Designing a helical minibinder for a PadR family transcriptional regulator

A tryptophan on a β strand is the landmark of this site on the target, a bacterial PadR family transcriptional regulator. Near it lie a loop with consecutive prolines and a helical surface bearing a tyrosine and arginines. The binder is a helical protein of 87 residues. All structures and binding effects here are computed, and none is an experimental finding.

Target sequence: MDPDKYNTLRKGLLEFLILGIVSSGRVYVAEMMQRLSKTDFATQEGTLYPLLSKMRREQLLDYEWQESETGPPRKYYKLAAAGRKQLAEFREYWKSLTSLIDELGKPSCK

Starting binder: DLYEDFEDLIDDMLRMIRMIIRRNPGSPEEVLRQLDELEAHFLRIVRDMDLDDDDDDDVLLKARALSAIRFIFSFFRRRVERLARAS

Modelled complex:
């Protein structure tokens, strides 16, 4: 996928991909980056960090610190109630959007 | 908002610094090593932040954030070194 061609759409989709990643359980930032790196949505922490901060301020995500015996503490994210609702709504919207694209693209029967 | 992003970042940074120091009470060398690694990490995050517009205020804020990061880590590094010498 050409990232410049769909840049604005990709930024909006990244938010929902993050919601999806954390929906199955708490996730460290490094794990999010690793999962995204296997896709067309690979991103840097400089992009991800402000996005996660924004999503927390919007109450889509919660976070907690986990101390480590041998290294620096790690921050993990989990889905807040508003984030769970937004992910569910997006999944339905996405299904309806793909159906609409198909329906409107059908040739006219004349 | 960029201001809010930097505020959150500084809060995270200070928490991690305090946790590093608390978890390594007898090992100033390990604390200093982890502080160096953490400083490099946060400088990289800020440096790589995407400022979609060429707003001069955003450029200045980013520069202030980088300077603040360097100042904070220098402060804690000196504090760790002083306490190590005092013991």
């Amino acid at each position: 996928m050409d990232p410049d061609k769909y840049n604005t759409l990709r930024k909006g989709l990244l938010e929902f991909l993050i919601l999806g990643i954390v929906s199955s359980g708490r996730v460290y930032v490094a794990e999010m980056m690793q999962r995204l790196s296997k896709t067309d949505f690979a991103t840097q922490e400089g992009t991800l960090y402000p996005l996660l901060s924004k999503m927390r301020r919007e109450q889509l995500l919660d976070y907690e610190w986990q101390e480590s015996e041998t290294g620096p503490p790690r921050k993990y994210y989990k889905l807040a109630a508003a984030g769970r609702k937004q992910l569910a709504e997006f999944r339905e919207y996405w299904k309806s959007l793909t159906s609409l694209i198909d329906e409107l693209g059908k040739p006219s029967c004349k | 908002d960029l201001y809010e992003d930097f505020e959150d970042l500084i809060d995270d940074m200070l928490r991690m610094i305090r946790m590093i120091i608390r978890r390594n009470p007898g090992s100033p060398e390990e604390v200093l090593r982890q502080l160096d690694e953490l400083e490099a990490h946060f400088l990289r995050i800020v440096r790589d932040m995407d400022l979609d517009d060429d707003d001069d205020d955003d450029v200045l804020l980013k520069a202030r954030a980088l300077s603040a990061i360097r100042f904070i880590f220098s402060f804690f590094r000196r504090r760790v070194e002083r306490l190590a010498r005092a013991s």

At the start, the binder's first helix runs from target R56 and R57, past Y49 and the tryptophan, W65, to target P72 and P73. Its second helix meets target Q44, E45 and Y49. Each mutant is made from the template, the best design so far, and every mutation is in the binder.

1. Binder D48, in helix 2, rests against target Q44, while binder E30 and R85 have no lasting contact with the target. In which direction does E30R+D48E+R85A push binding? Prediction: upward, and this mutant becomes the template. E48 stays against target Q44 and adds hydrogen bonds to the backbone of target E45 and G46. The extra methylene probably brings the carboxylate within reach, though the other mutations may contribute.

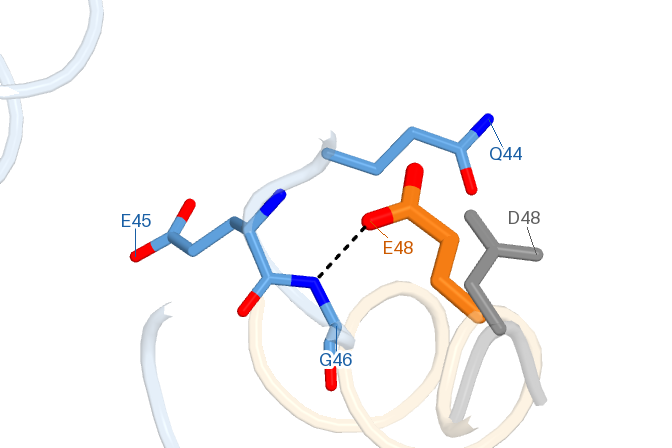
D48E beside target Q44, E45 and G46, with the old side chain gray, the new one orange and target residues blue. Only one of the repeated predictions is pictured each time, with dashes for its possible hydrogen bonds; some don't hold up in repeat predictions, and the text doesn't count them.

2. Binder D8 hydrogen-bonds to target S53 and forms salt bridges with target R56 and R57. Binder E48 holds the target backbone, and the loop residue after it, M49, lies on target G46 and P50. Is D8E+E48R+M49H enhancing, neutral or detrimental? Prediction: strongly detrimental. E8 keeps its partners, but H49 loses target G46, and R48 trades the backbone bonds for a salt bridge with target E45. That pairing may be a poor substitute for a well-placed hydrogen-bond acceptor.

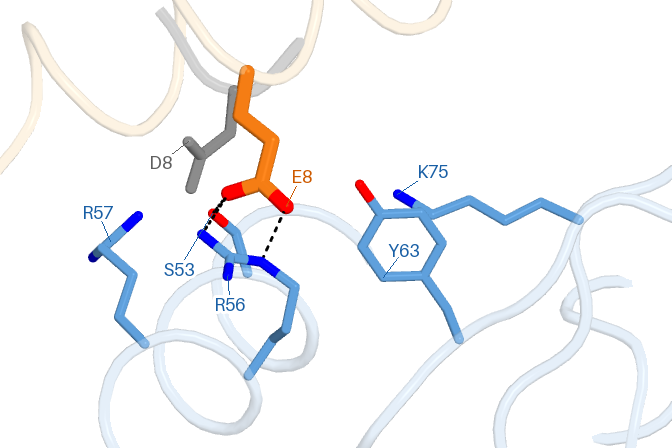
D8E with target S53, R56 and R57.

3. Binder E4 pairs with target R57, and binder D12 hydrogen-bonds to target Y49, touches W65 and pairs with K75. In helix 2, F42 and I45 cover target Y49. Does E4Q+D12R+F42Y+I45V retain less affinity than the template? Prediction: yes, far less. No reliable complex emerges, so the new contacts are unknown. Repulsion between R12 and target K75 is one plausible cause.

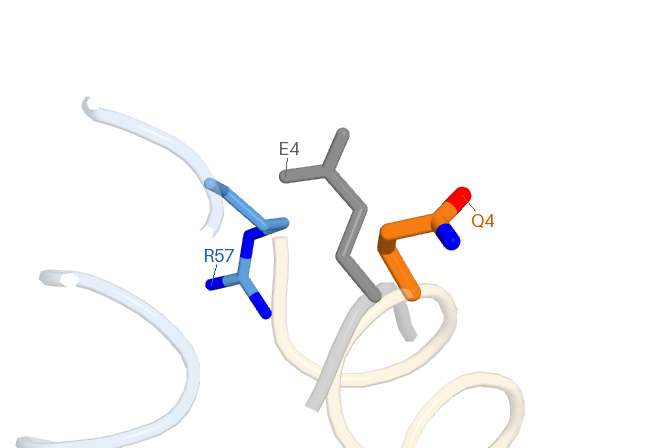
E4Q near target R57, with the mutant laid onto the template's pose.

4. Along helix 1, R15 touches target W65, M19 spans target W65, E67 and P73, I20 meets target P72, and R23 hydrogen-bonds to the backbone of target S68 and G71. Is binding diminished in R15L+M19Y+I20F+R23F? Prediction: yes, diminished. L15 and F20 keep the old partners, but Y19 leaves target W65 and F23 only grazes target E67. Rigid rings may follow this surface less well than flexible side chains.

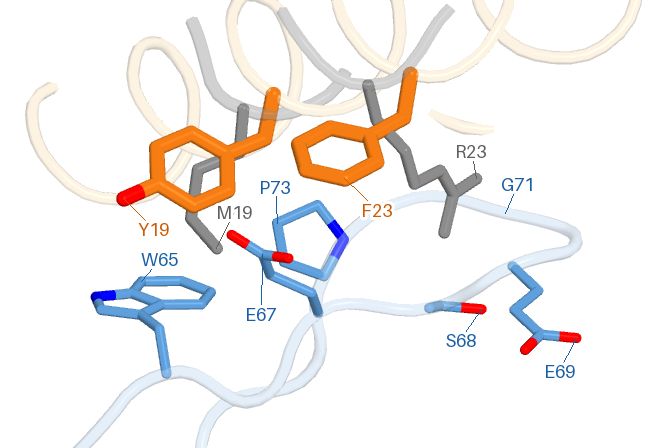
M19Y+R23F with target W65, E67, S68, G71 and P73.

5. Binder L9 and D12 both contact target Y49, and binder Q34 leans on target G71. True or false: L9P+D12E+Q34N strengthens binding? Prediction: false; binding gets much weaker, and the binder cannot be placed with confidence. Proline lacks the backbone NH that a helix relies on, so P9 may distort helix 1, although the other mutations cannot be excluded.

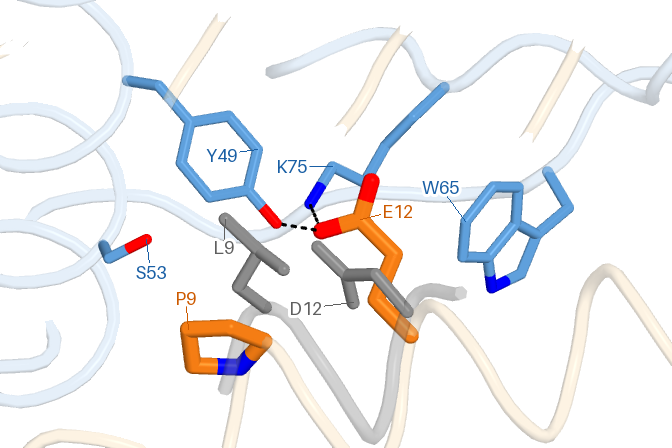
L9P+D12E with target Y49, S53, W65 and K75.

6. Binder D5 touches target P50 and pairs with target R57. Binder R23 holds the target loop's backbone, while E37 in helix 2 has no regular partner. Which way does D5E+R23W+E37M push binding? Prediction: downward. W23 lies on target E67 and P73, and M37 reaches target P72, but E5 loses the salt bridge and binder M16 and M19 give up some packing. The new contacts seem not to repay those lost.

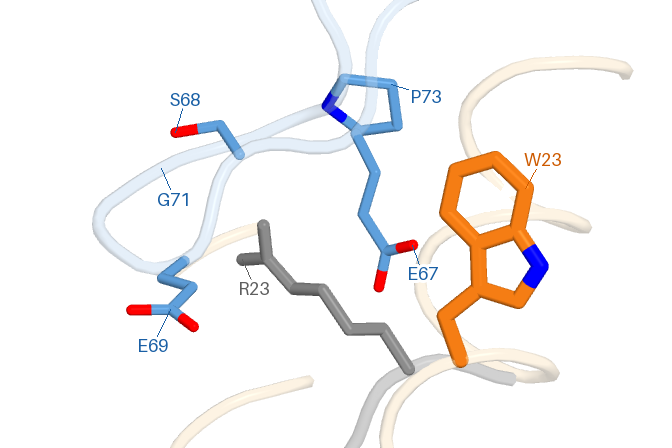
R23W with target E67, S68, G71 and P73.

7. Binder E4 and D12 form salt bridges with target R57 and K75, respectively, and binder R15 lies on target W65. Is E4R+D12N+R15Q enhancing, neutral or detrimental? Prediction: detrimental. Each position stays in contact, and N12 hydrogen-bonds to target Y49 and K75, but the salt bridges disappear. Asparagine mimics aspartate's shape without its charge, which suggests that charge matters beside target K75.

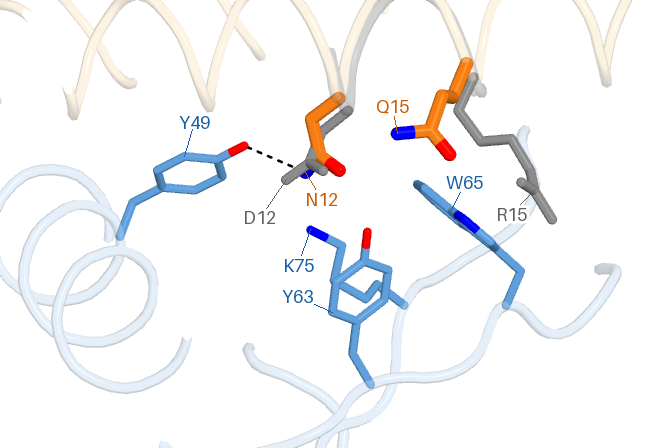
D12N+R15Q with target Y49, W65 and K75.

8. Binder M16 sits against target W65 and P73. Binder D1 only brushes target R57, as binder R44 does target E45. Does D1E+M16E+R44E retain less affinity than the template? Prediction: yes, much less. E16 keeps target W65 but loses P73, E44 has no stable contact, and binder I20 and Q34 come off the target loop. A carboxylate on this nonpolar patch probably sheds water without gaining a partner.

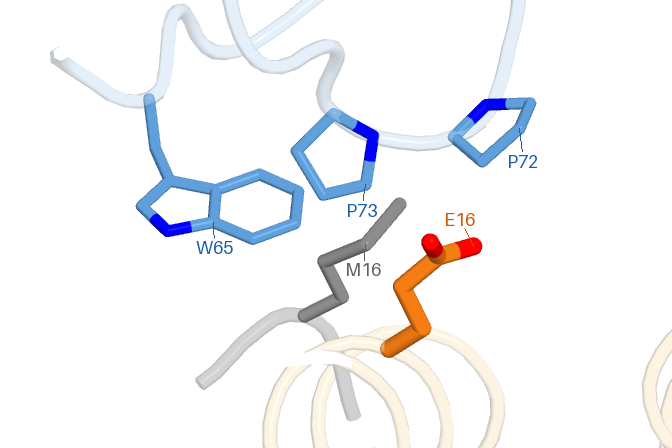
M16E with target W65, P72 and P73.

9. Binder D8 engages target S53, R56 and R57, binder R23 and Q34 meet the loop around target G71, and binder M49 covers target G46 and P50. Is binding diminished in D8T+R23N+Q34K+M49L? Prediction: yes, it is. N23 still bonds to target S68 and K34 touches target T70 and G71, but L49 loses target G46 and T8 hardly reaches the target. Removing the acid that faces the target arginines is a likely cost.

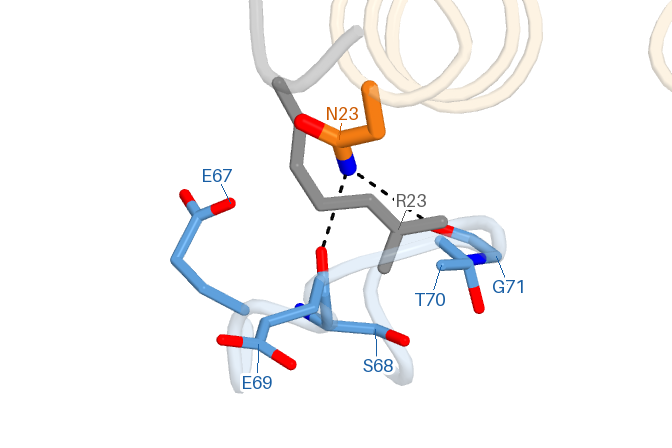
R23N with target E67, S68, T70 and G71.

10. Binder L9 and F42 both lie against target Y49, binder E48 bonds to the backbone of target E45 and G46, and binder D1 skims target R57. True or false: D1N+L9Y+F42L+E48L strengthens binding? Prediction: false; it falls sharply, leaving no trustworthy structure to inspect. Leucine's side chain cannot accept the hydrogen bonds that E48 does, and reshaping the surface around target Y49 may add to the damage.

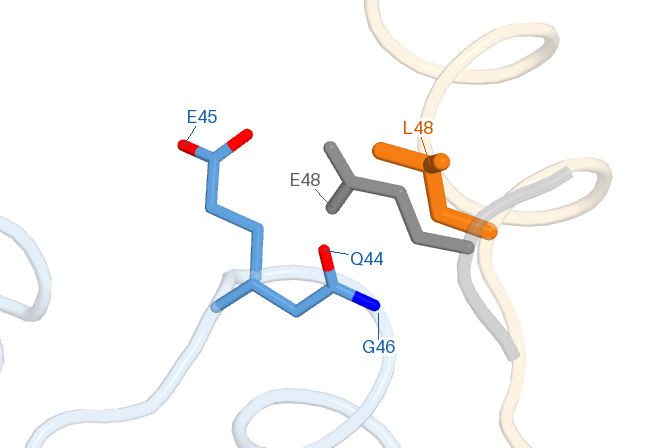
E48L with target Q44, E45 and G46.

11. Binder M16 and M19 share target W65 and P73, while binder I20 and Q34 touch target P72 and G71, respectively. In which direction does M16L+M19I+I20F+Q34F push binding? Prediction: downward. L16 keeps its contacts and the new phenylalanines meet target P72, but I19 loses target W65 and E67. Short, branched isoleucine probably cannot match methionine's reach.

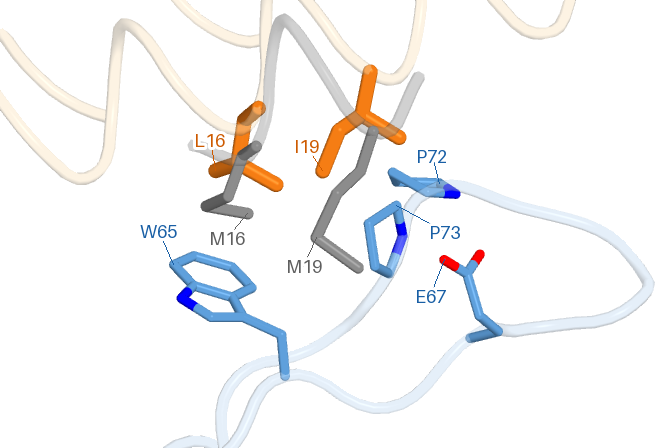
M16L+M19I with target W65, E67, P72 and P73.

12. Binder R15 and M16 touch target W65, binder Q34 touches target G71, and binder I45 rests on target E45 and Y49. Is R15K+M16V+Q34R+I45E enhancing, neutral or detrimental? Prediction: severely detrimental. The complex is too uncertain to assign contacts. I45E would put an acid beside target E45, and M16V would shorten a nonpolar contact, so either could be responsible.

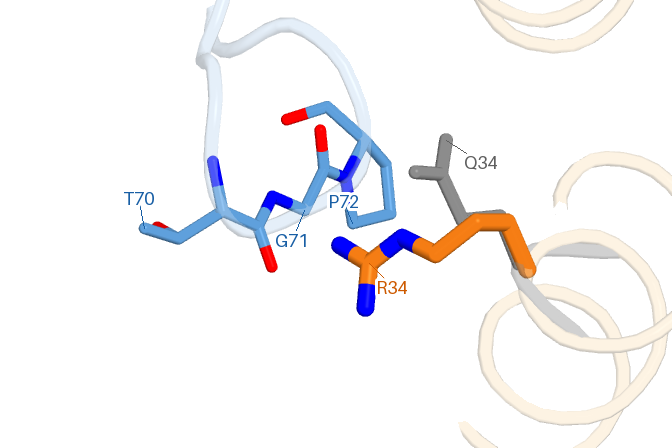
Q34R near target T70, G71 and P72, with the mutant laid onto the template's pose.

13. Binder D5 pairs with target R57, binder I20 touches target P72, and binder E48 bonds to the target backbone. Does D5N+I20A+E48D retain less affinity than the template? Prediction: yes, far less. N5 replaces the salt bridge with a hydrogen bond, A20 falls out of contact, and D48 keeps only target Q44. This mirrors the first mutant and supports the idea that length matters at position 48, without isolating it.

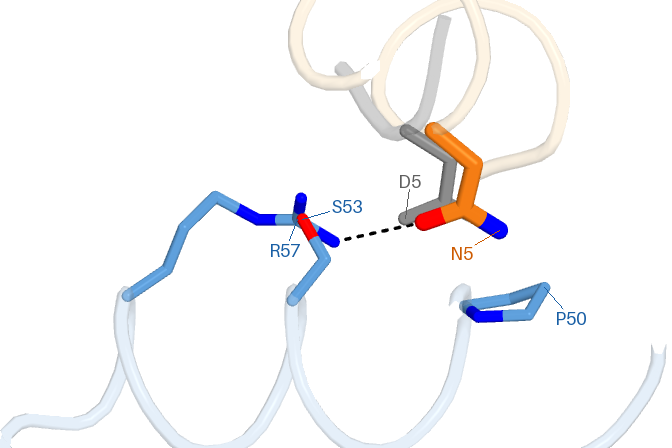
D5N with target P50, S53 and R57.

14. Binder D12 sits among target Y49, W65 and K75, binder R23 bonds to the target loop, and binder R30 has no consistent contact. Is binding diminished in D12R+R23E+R30T? Prediction: yes, greatly, and no dependable binding arrangement appears. Both mutants carrying D12R fare this way, which suggests that a bulky cation is unwelcome beside target K75. E23 may also repel target E67.

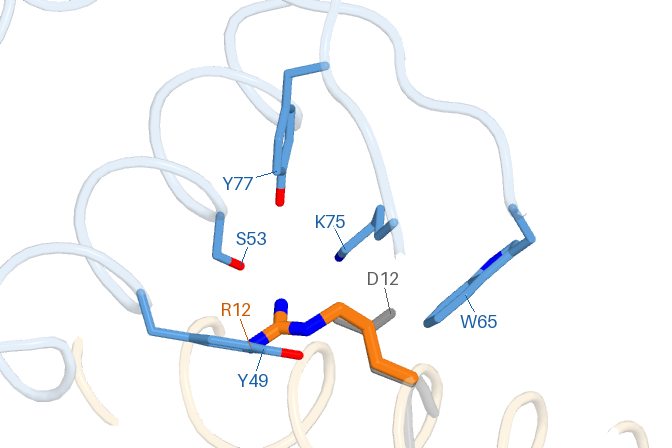
D12R near target Y49, W65 and K75, with the mutant laid onto the template's pose.

15. Binder R15 touches target W65, binder R23 bonds to target S68 and G71, and binder Q34 rests on target G71. G26, in a binder loop, has no regular partner. True or false: R15T+R23G+G26R+Q34M strengthens binding? Prediction: true, and this mutant becomes the template. T15 and M34 keep the old partners, while G23 and R26 make no lasting contact. Binder E37 now meets target P72, and binder D8 touches target S53 without its hydrogen bond. Helix 2 may settle better against the target loop, but no single mutation can take the credit.

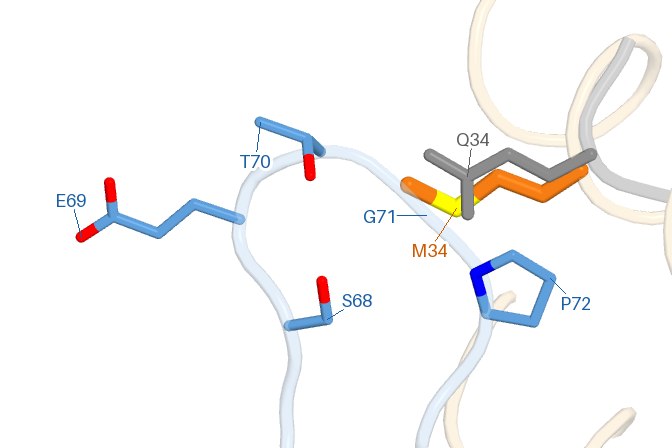
Q34M with target T70, G71 and P72.

16. In helix 2, L38 touches target P72 and H41 hydrogen-bonds to target E45. Binder D1 grazes target R57. Which way does D1S+L38V+H41T push binding? Prediction: upward, and these mutations are carried forward. V38 keeps target P72, while S1 and T41 make only faint contact. Binder D12 gains packing against target K75, yet binder E4 loses its salt bridge, L9 leaves target Y49 and I20 leaves target P72. The contacts do not readily explain the gain.

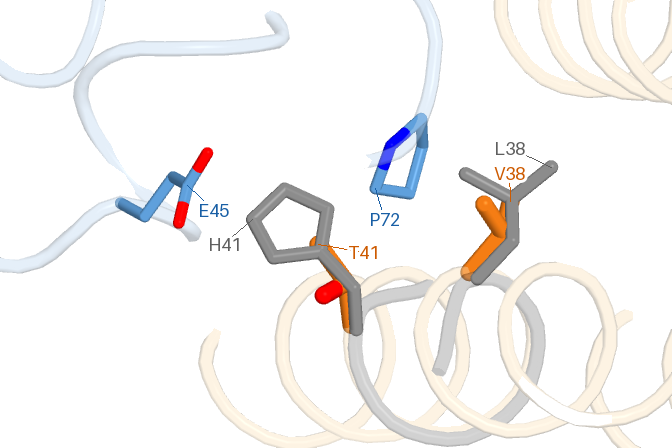
L38V+H41T with target E45 and P72.

17. Binder S1 brushes target R57, binder E37 lies on target P72, and binder R44 now forms a salt bridge with target E45. Is S1E+E37V+R44N enhancing, neutral or detrimental? Prediction: detrimental. E1 and V37 keep the old contacts, but N44 disengages and binder D12 packs less closely with target K75. Binder E4 and L9 recover their earlier interactions, which apparently do not offset these losses.

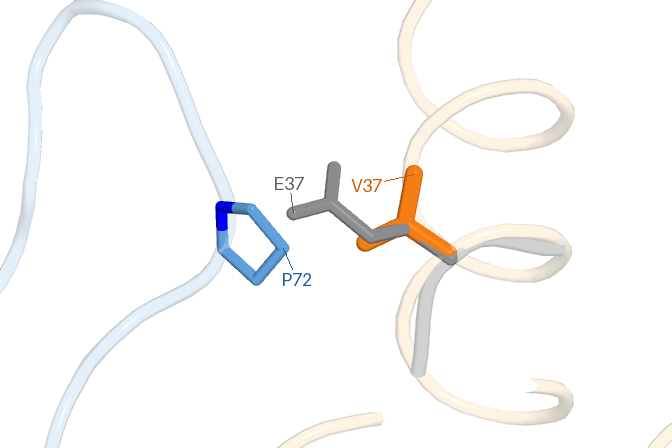
E37V beside target P72.

The best design is mutant 16, predicted to bind far better than the start. It carries D1S+R15T+R23G+G26R+E30R+Q34M+L38V+H41T+D48E+R85A, and its interface is modelled with confidence.

Final binder: SLYEDFEDLIDDMLTMIRMIIRGNPRSPERVLRMLDEVEATFLRIVREMDLDDDDDDDVLLKARALSAIRFIFSFFRRRVERLAAAS

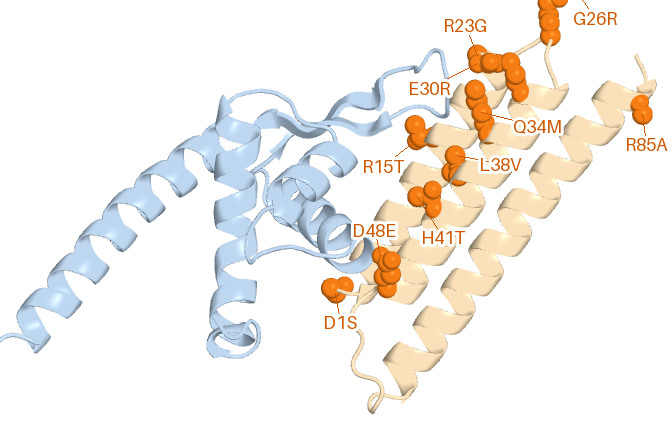
The whole final complex, with the target pale blue, the binder pale orange and side chains that differ from the start as orange spheres.

What does this target want? Since every mutant combines mutations, the lessons for single positions are inferences. The predictions favor aspartates along helix 1: D5 facing target R57, D8 facing target R56 and R57, and D12 among target Y49, W65 and K75. They also favor flexible methionines at binder positions 16 and 19 over target W65, with isoleucine at 20 beside the target prolines. The arginines at binder positions 15 and 23 appear dispensable.

On helix 2, the favored design sets M34, E37 and V38 against target P72, and R30 bonds to the backbone of target E69. Nonpolar F42 and I45 cover target Y49, R44 pairs with target E45, and E48 is long enough to reach the backbone of target E45 and G46. In the following binder loop, M49 covers target G46 and P50, and D50 pairs with target K11.

The predictions discourage neutralizing or reversing the binder's charges at 5, 8 and 12, putting acids at 16 or 45, replacing E48, inserting proline into helix 1, and crowding aromatic rings against the target's strand and proline loop.